Client: What protein is this binder meant to hold? I have two sequences to start from, and the first is the target: MQITVKLSGGLEKIAGTREIKVTISEGETVDTIFLKLSRRYPRMVESLFDPITGEIAGKYEVLLNGRHLREGLYTKLKNRDELLLTPKEEPPATG
The second is the starting binder, a minibinder of 89 residues: SEELREIEELVREIDSLVRQLHAAAKANDFPEAERLIRELERVIEEYKRKVKEAGVDQIEANGTAELAEIMKRALARKKAEVEAAEAAQ

Backbone model:
Amino acid sequence: MQITVKLSGGLEKIAGTREIKVTISEGETVDTIFLKLSRRYPRMVESLFDPITGEIAGKYEVLLNGRHLREGLYTKLKNRDELLLTPKEEPPATG
Amino acid sequence: SEELREIEELVREIDSLVRQLHAAAKANDFPEAERLIRELERVIEEYKRKVKEAGVDQIEANGTAELAEIMKRALARKKAEVEAAEAAQ
């Protein structure tokens, strides 16, 4: 099955693309997407995750079809699901 | 082919080791995390070798090695922080 990963908030500049298509087996979970992305985009994944716990860094969020993950990284995926990787709302620049 | 099957098996092993490393780190089990890093390094070296022998695109093998180095540095940094705190007591 194929999953579309959309990047925003500067992640697209790190990765060099705004969209990545990832092929995975049926019944796989969101963490599988990130394991696959880490092989081609290790610096982007380093920006998104705590490198040793694998938890999403607090300044980013992952949306599945526009909604928050119900089971975190173990949320199951369906064919043609879309993941959006984006910073959480940035605070305004302050002095 | 047998070469591609071997590569796929190594990728699955790497993914399993990374998941185990994440779990060990969340449990604050640093001896296990260090063991897993060493095992991960060995498997990644075999993966790089097999990819090169098969003539397959090396981008993912190189990226996996970079990820392992990132993880190793982060684990070593945390260990050094704990050791420094103990020495300051």
């Amino acid at each position: 099955m194929q999953i579309t990963v959309k990047l925003s908030g500067g992640l697209e500049k790190i990765a060099g693309t705004r969209e990545i298509k990832v092929t995975i087996s049926e019944g796989e979970t969101v963490d599988t997407i990130f394991l696959k992305l880490s092989r081609r985009y290790p610096r982007m994944v380093e920006s998104l995750f705590d490198p040793i716990t694998g938890e999403i860094a607090g300044k980013y969020e992952v949306l599945l079809n526009g909604r928050h993950l119900r089971e975190g990284l173990y949320t199951k995926l369906k064919n043609r699901d879309e993941l959006l990787l984006t910073p959480k709302e940035e605070p305004p620049a302050t002095g | 082919s047998e070469e591609l099957r071997e590569i796929e098996e190594l990728v699955r092993e790497i993914d399993s080791l990374v998941r185990q490393l994440h779990a060990a780190a969340k449990a604050n089990d640093f001896p296990e995390a260090e063991r897993l890093i060493r095992e991960l390094e060995r498997v990644i070296e075999e993966y790089k070798r097999k990819v090169k022998e098969a003539g397959v695109d090396q981008i993912e093998a190189n990226g996996t090695a970079e990820l392992a180095e990132i993880m190793k540095r982060a684990l070593a940094r945390k260990k050094a922080e704990v050791e420094a705190a103990e020495a300051a007591q």

Consultant: The target is a MoaD/ThiS family protein from Hadesarchaea archaeon, and the sequence may be just one domain of it. Proteins of this family are small sulfur carriers with a ubiquitin-like fold. Every structure and every binding outcome we discuss is computed; nothing here has been measured.

Client: What does the site look like?

Consultant: It centers on a target helix carrying D31, T32, L35, S38, R39, R40, P42, R43, V45 and E46. Beside it lies a loop with P51, I52, T53, G54 and E55. So there is a strongly basic stretch, some greasy patches and a few acids. The starting binder lays two helices on it. On helix 1, D15 pairs with R39, R19 pairs with D31, and H22 and K26 sit over the loop. On helix 3, E60 pairs with R40, E66 pairs with R43, and I70 and L75 supply greasy contacts.

Client: Round one is A25G, on helix 1 over the loop. Suppose it is introduced into the starting binder. What happens to binding?

Consultant: It likely improves, by a plain margin, and G25 joins the baseline. The alanine packs against the target's I52 and T53, while the glycine only grazes them. Elsewhere, the binder's A74 gains contact with I52. My inference is that a smaller residue lets the helix and loop fit together better here.

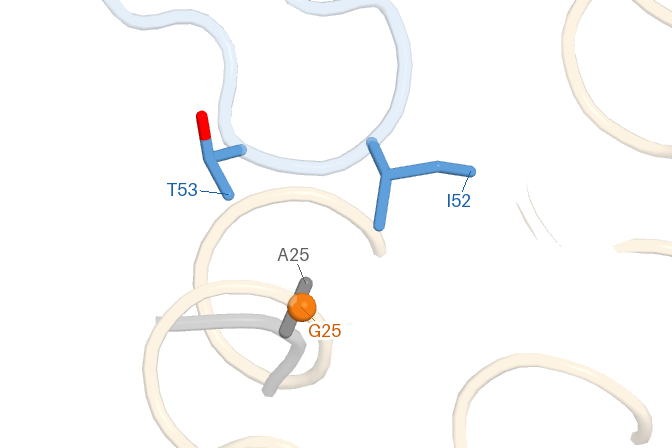
Close-up of A25G beside the target's I52 and T53, with the old side chain in gray, the new one in orange and the target's residues in blue. Here and below, any dashes link polar atoms that lie close in one sampled model; a bond that most other predictions lack is treated as absent in the text.

Client: The next round pairs Y47L, on helix 2, with E66V, on helix 3. Could they give the binder a tighter hold?

Consultant: No, a much looser hold is predicted, and the baseline stays. Y47 makes only slight contact with the target's R39, but E66 packs against P42 and forms a salt bridge with R43. The model can't place the variant reliably, so there are no new contacts to read. Valine has no charge to offer R43, which may be part of the trouble, though the two edits can't be separated.

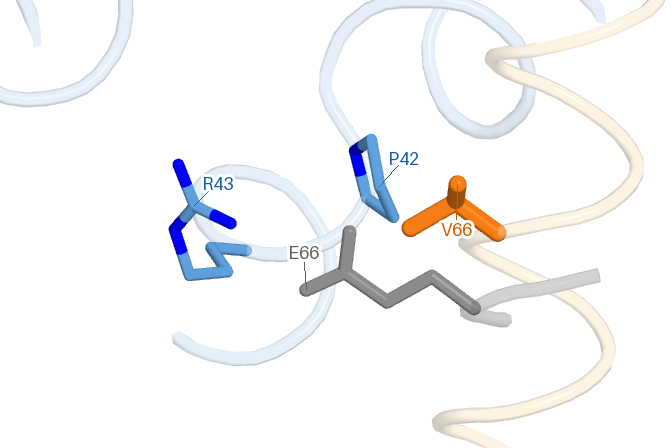
Close-up of E66V, laid onto the earlier design's pose, near the target's P42 and R43.

Client: True or false: D15S on helix 1, together with K78Q on helix 3, boosts affinity.

Consultant: False; predicted affinity goes down sharply, so neither edit is kept. In the baseline, D15 packs on the target's L35 and forms a salt bridge with R39, while K78 rests against I52. Again the variant has no dependable modelled placement. Serine is neutral and can't replace aspartate's charge pairing with R39, a plausible contributor, but K78Q is changed at the same time.

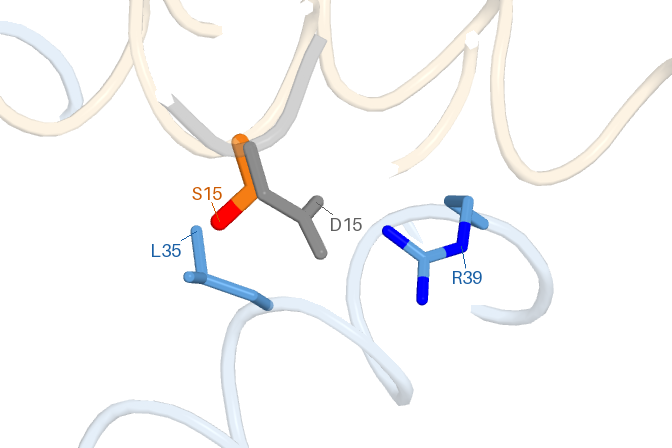
Close-up of D15S, laid onto the earlier design's pose, near the target's L35 and R39.

Client: Now D29N, in the loop after helix 1, and T64S, on helix 3. Beneficial, detrimental or neutral?

Consultant: Beneficial, by a plain margin in the predictions, and both edits enter the baseline. The contacts don't really explain it. Residue 29 has no steady contact with the target before or after, and residue 64 just brushes R39 either way. Elsewhere, E60 gains a salt bridge with R39 while E66 loses its own with R43. That looks like a trade, and the credit can't be divided between the edits.

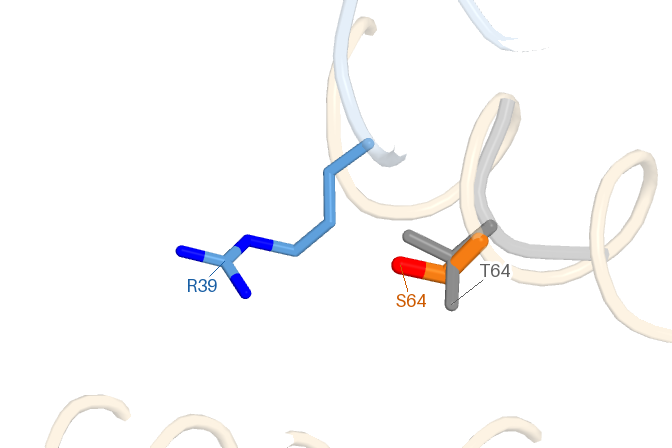
Close-up of T64S near the target's R39.

Client: Is V11I, on helix 1, worth pursuing for binding?

Consultant: Not for binding; it's predicted to be about unchanged, so V11 stays in the baseline. Valine touches the target's R39 only lightly, and isoleucine does the same. The extra carbon seems to find nothing new to cover, which fits the flat result.

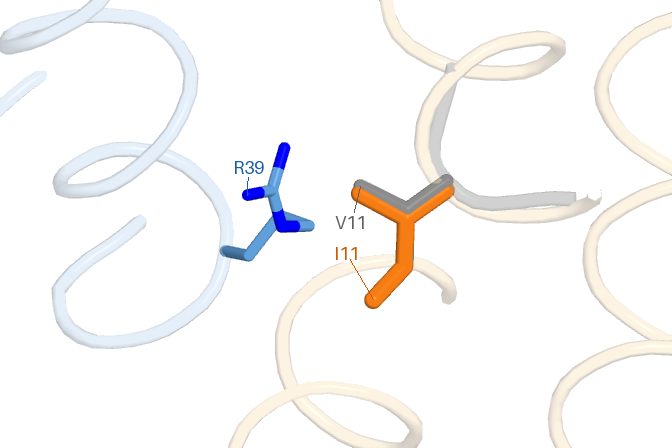
Close-up of V11I near the target's R39.

Client: L67Y is on helix 3, where the leucine packs on the target's S38. Will tyrosine let the binder engage more strongly?

Consultant: Yes, plainly more strongly by prediction, and Y67 joins the baseline. The tyrosine still packs on S38 and now reaches P42 and V45 as well. E60's salt bridge with R39 is lost along the way. Since this edit stands alone, the gain belongs to it, and the likely reason is that a larger aromatic side chain covers more of the target's helix.

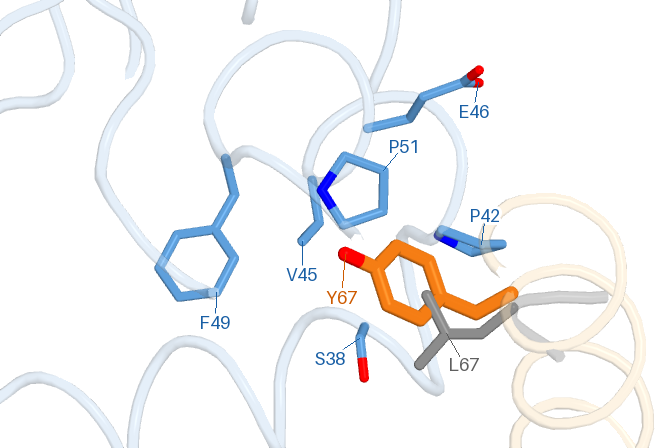
Close-up of L67Y near the target's S38, P42, V45, E46, F49 and P51.

Client: Suppose A74G, also on helix 3, is introduced. What happens then?

Consultant: Probably little change at all, and A74 stays in the baseline. Alanine packs on the target's P51 and I52, and glycine merely skims them. The lost methyl group is small, so the interface can apparently spare it.

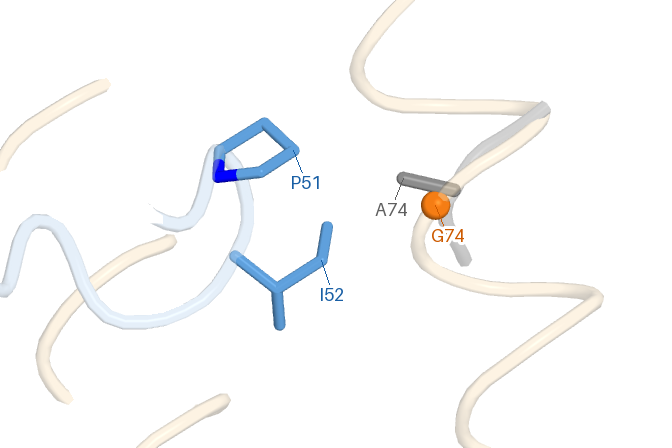
Close-up of A74G near the target's P51 and I52.

Client: Here is a larger set: D15W on helix 1, with S64N, E66F and L75I on helix 3. Could it tighten the hold?

Consultant: No, a far looser hold is expected, and the baseline stands. In that baseline, D15 pairs with the target's R39, E66 pairs with R43, L75 packs on I52, and S64 barely meets R39. The variant gets no trustworthy placement. It swaps two acids for uncharged aromatics facing arginines, a likely source of harm, but four edits made together leave the blame unassigned.

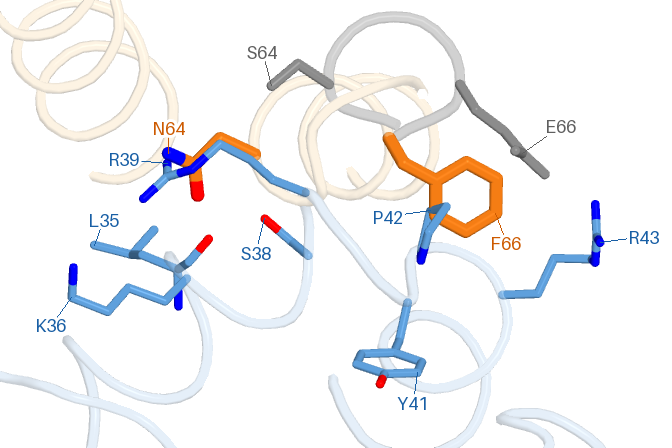
Close-up of E66F and S64N, laid onto the earlier design's pose, near the target's L35, K36, S38, R39, Y41, P42 and R43.

Client: True or false: A27E, on helix 1, boosts affinity. The alanine has no steady contact with the target.

Consultant: False; predicted affinity drops steeply, and A27 remains. The glutamate makes no steady contact either, yet the whole pose shifts. K26 gains a hydrogen bond to Y74, E60 a salt bridge with R39, and Y67 packing on F49. In exchange, D15 leaves L35, R19 loses its salt bridge with D31, and H22 leaves T53. The contacts show what moves but not why this edit moves it.

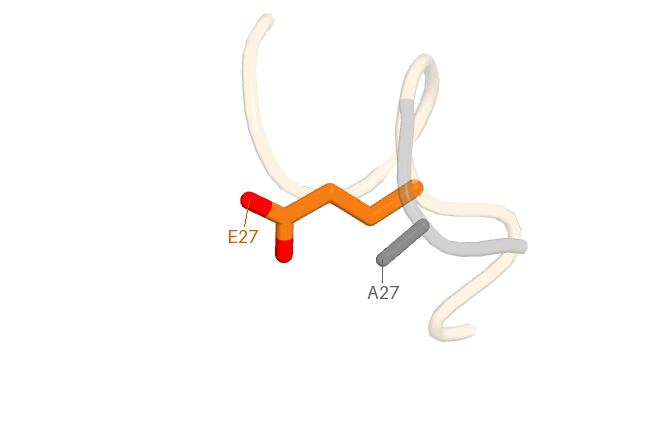
Close-up of A27E, with the old binder laid onto the new pose; no target residue is close enough to be drawn.

Client: Next is R19K on helix 1 with E60I on helix 3. Which label fits?

Consultant: Detrimental, by a plain margin in the predictions, so both original residues stay. R19 has a salt bridge with the target's D31, a hydrogen bond to T32 and packing on L35; lysine keeps only the packing. E60 packs on R39 and R40 and pairs with R40; isoleucine keeps the packing but has no charge to pair. Lost polar contacts probably matter, though the share of each edit is unknown.

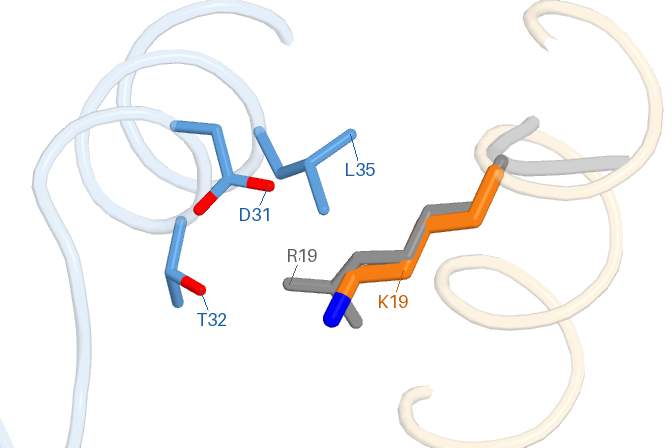
Close-up of R19K near the target's D31, T32 and L35.

Client: Is D15E worth pursuing for binding?

Consultant: Not for binding; the prediction is about level, and D15 is retained. Glutamate still packs on the target's L35 and pairs with R39, and it adds a salt bridge with K36. E60 also pairs with R39, and S64 packs on it. The negative charge is kept, which may be why little is lost, but the added contacts bring no predicted gain.

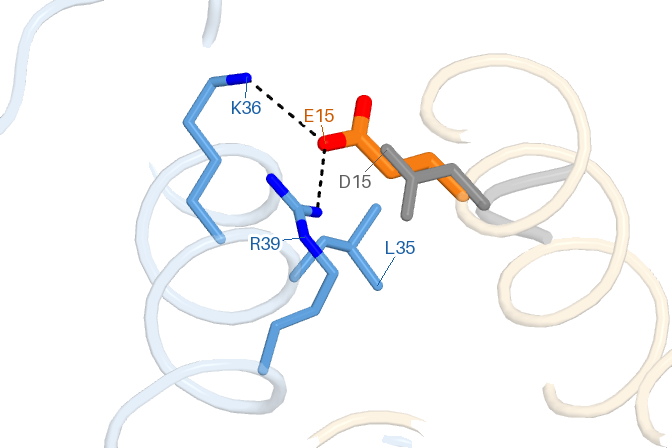
Close-up of D15E near the target's L35, K36 and R39.

Client: H22N is on helix 1, over the loop. Will it let the binder engage more strongly?

Consultant: No, far less strongly by prediction, and H22 stays. The histidine side chain hydrogen-bonds to the backbone of the target's P51 and packs on I52, T53 and G54. Asparagine keeps only a hydrogen bond, now to the backbone of I52. The pose shifts too: D15 loses its salt bridge with R39 and K26 its packing on T53, despite new salt bridges from R73 to E46 and R77 to D50. Asparagine is smaller and lacks the aromatic ring, so it probably can't fill the same space.

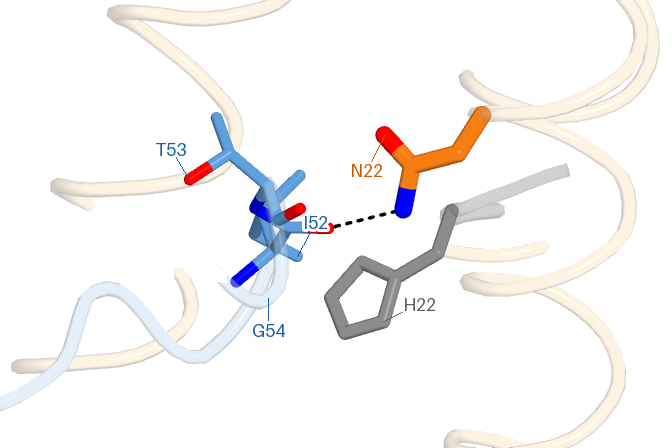
Close-up of H22N, with the old binder laid onto the new pose, near the target's I52, T53 and G54.

Client: Suppose G25H goes into the baseline, at the position we began with. What happens?

Consultant: It probably weakens binding a great deal, so G25 stays. Glycine lightly touches the target's I52 and T53; histidine instead makes slight contact with E55. K26 loses its packing on T53 and E55, and V18 loses L35, while E66 packs on R43 and R73 pairs with E46. A bulky side chain probably crowds this spot.

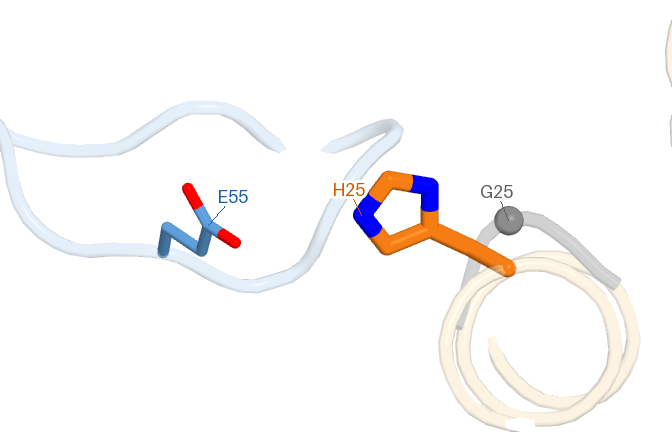
Close-up of G25H, with the old binder laid onto the new pose, near the target's E55.

Client: Another set of four: R5E and V11I on helix 1, A68L and I70M on helix 3. Could it tighten the hold?

Consultant: Yes, a plainly tighter hold is predicted, and all four edits enter the baseline. Residues 5 and 68 have no steady target contact before or after, and I11 still only brushes R39. I70 packs on the target's P42, E46 and P51; M70 packs on P42, R43 and E46, and Y67 gains E46. Methionine's longer, flexible side chain may suit this surface. V11I alone was level earlier, but nothing isolates the other edits.

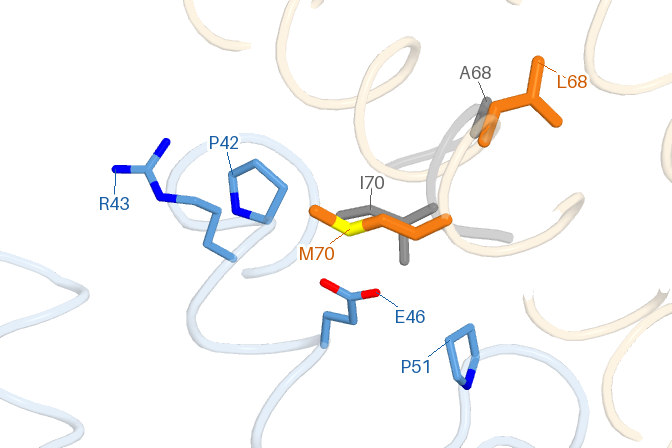
Close-up of I70M and A68L near the target's P42, R43, E46 and P51.

Client: True or false: I11Q boosts affinity.

Consultant: False; predicted affinity stays about level, and I11 is kept. Glutamine packs on the target's R39 where isoleucine barely reaches it, and Y47 now packs there too. The added contact doesn't translate into a predicted gain, which suggests that this edge of the interface counts for little.

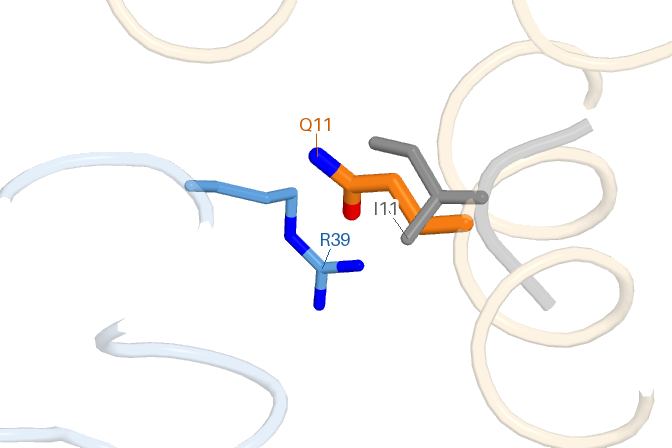
Close-up of I11Q near the target's R39.

Client: G25A puts the alanine back on helix 1, and L75V comes with it on helix 3. Which label?

Consultant: Detrimental, plainly so in the predictions, and the baseline keeps G25 and L75. A25 packs on the target's I52, but V75 only grazes it where L75 packs. K26 exchanges packing on E55 for a salt bridge with it. L21 loses I52, and H22 loses its hydrogen bond to the backbone of P51. Valine's shorter side chain may reach I52 less well, but the edits are not separated.

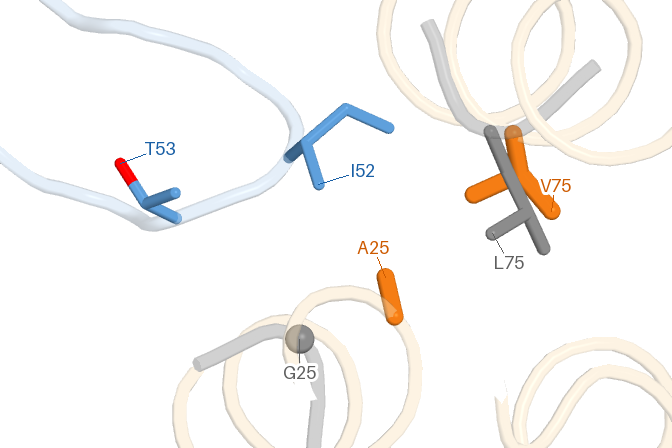
Close-up of G25A and L75V near the target's I52 and T53.

Client: Is K26R on helix 1, combined with Y67R on helix 3, worth pursuing?

Consultant: No, it is predicted to bind plainly worse, and neither edit is adopted. R26 gains a hydrogen bond to the backbone of the target's T53 and still packs there, but leaves E55. R67 hydrogen-bonds to S38 and packs on it, while Y67's packing on P42, V45, E46 and P51 disappears. Losing the aromatic ring is a likely cost, though K26R may contribute.

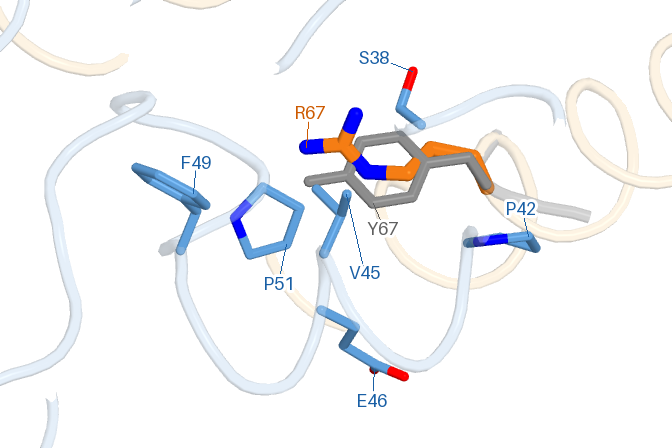
Close-up of Y67R near the target's S38, P42, V45, E46, F49 and P51.

Client: I59T is on helix 3, where the isoleucine packs on the target's R40. Will it strengthen the hold?

Consultant: No, about as strongly as before, by prediction, so I59 stays. Threonine has only slight contact with R39 and R40. It is smaller and more polar, and the interface seems to tolerate that.

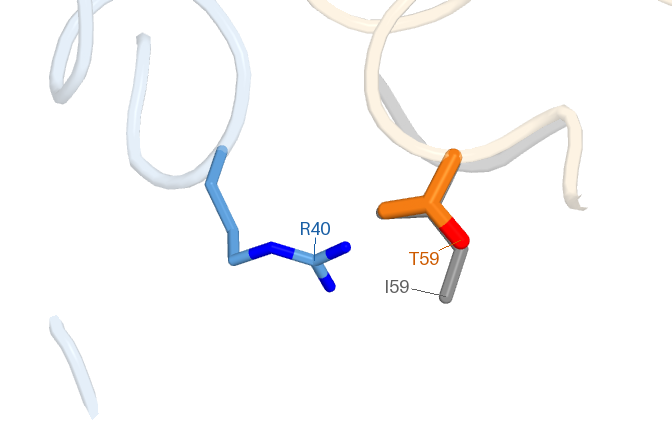
Close-up of I59T near the target's R40.

Client: Which design is the overall best, and what does it carry?

Consultant: It is the one with A25G, D29N, T64S, L67Y, R5E, V11I, A68L and I70M, and it is predicted to bind far better than the starting binder. Its sequence is: SEELEEIEELIREIDSLVRQLHAAGKANNFPEAERLIRELERVIEEYKRKVKEAGVDQIEANGSAEYLEMMKRALARKKAEVEAAEAAQ

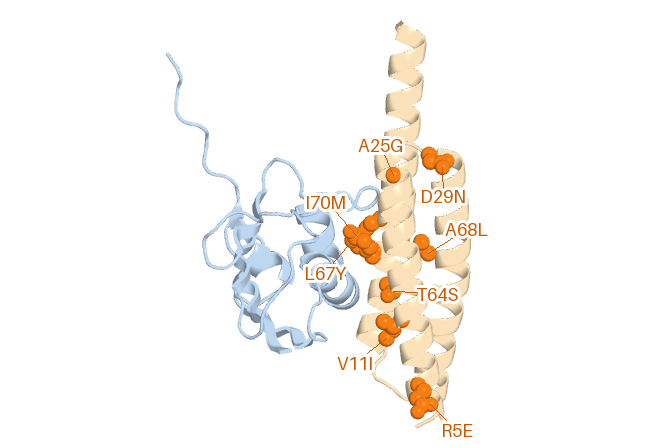
The whole final complex, with the target in pale blue, the binder in pale orange and the side chains that differ from the start as orange spheres.

Client: So what does this target want from a binder?

Consultant: The predictions favor acids facing its arginines. Position 15 should stay acidic: glutamate does as well as aspartate, while both sets that remove the charge fall far behind. Keeping E66 opposite R43 and E60 opposite R40 looks prudent, as does R19 near D31 and T32, though those losses were only seen in combinations.

Over the loop, position 22 wants histidine, and position 25 wants glycine. Histidine at 25 is strongly disfavored, and alanine is the weaker choice in the one direct comparison. Position 27 should stay alanine, since glutamate there upsets the pose without touching the target.

Along the target's helix, position 67 wants a broad aromatic, with tyrosine the clearest single gain. Methionine at 70 and leucine at 75 are sensible greasy partners, but their evidence comes from mixed sets. Positions 11, 59 and 74 tolerate the changes tried, so they are poor places to look for large gains. Above all, avoid stripping charge opposite the arginines or adding bulk where helix 1 meets the loop.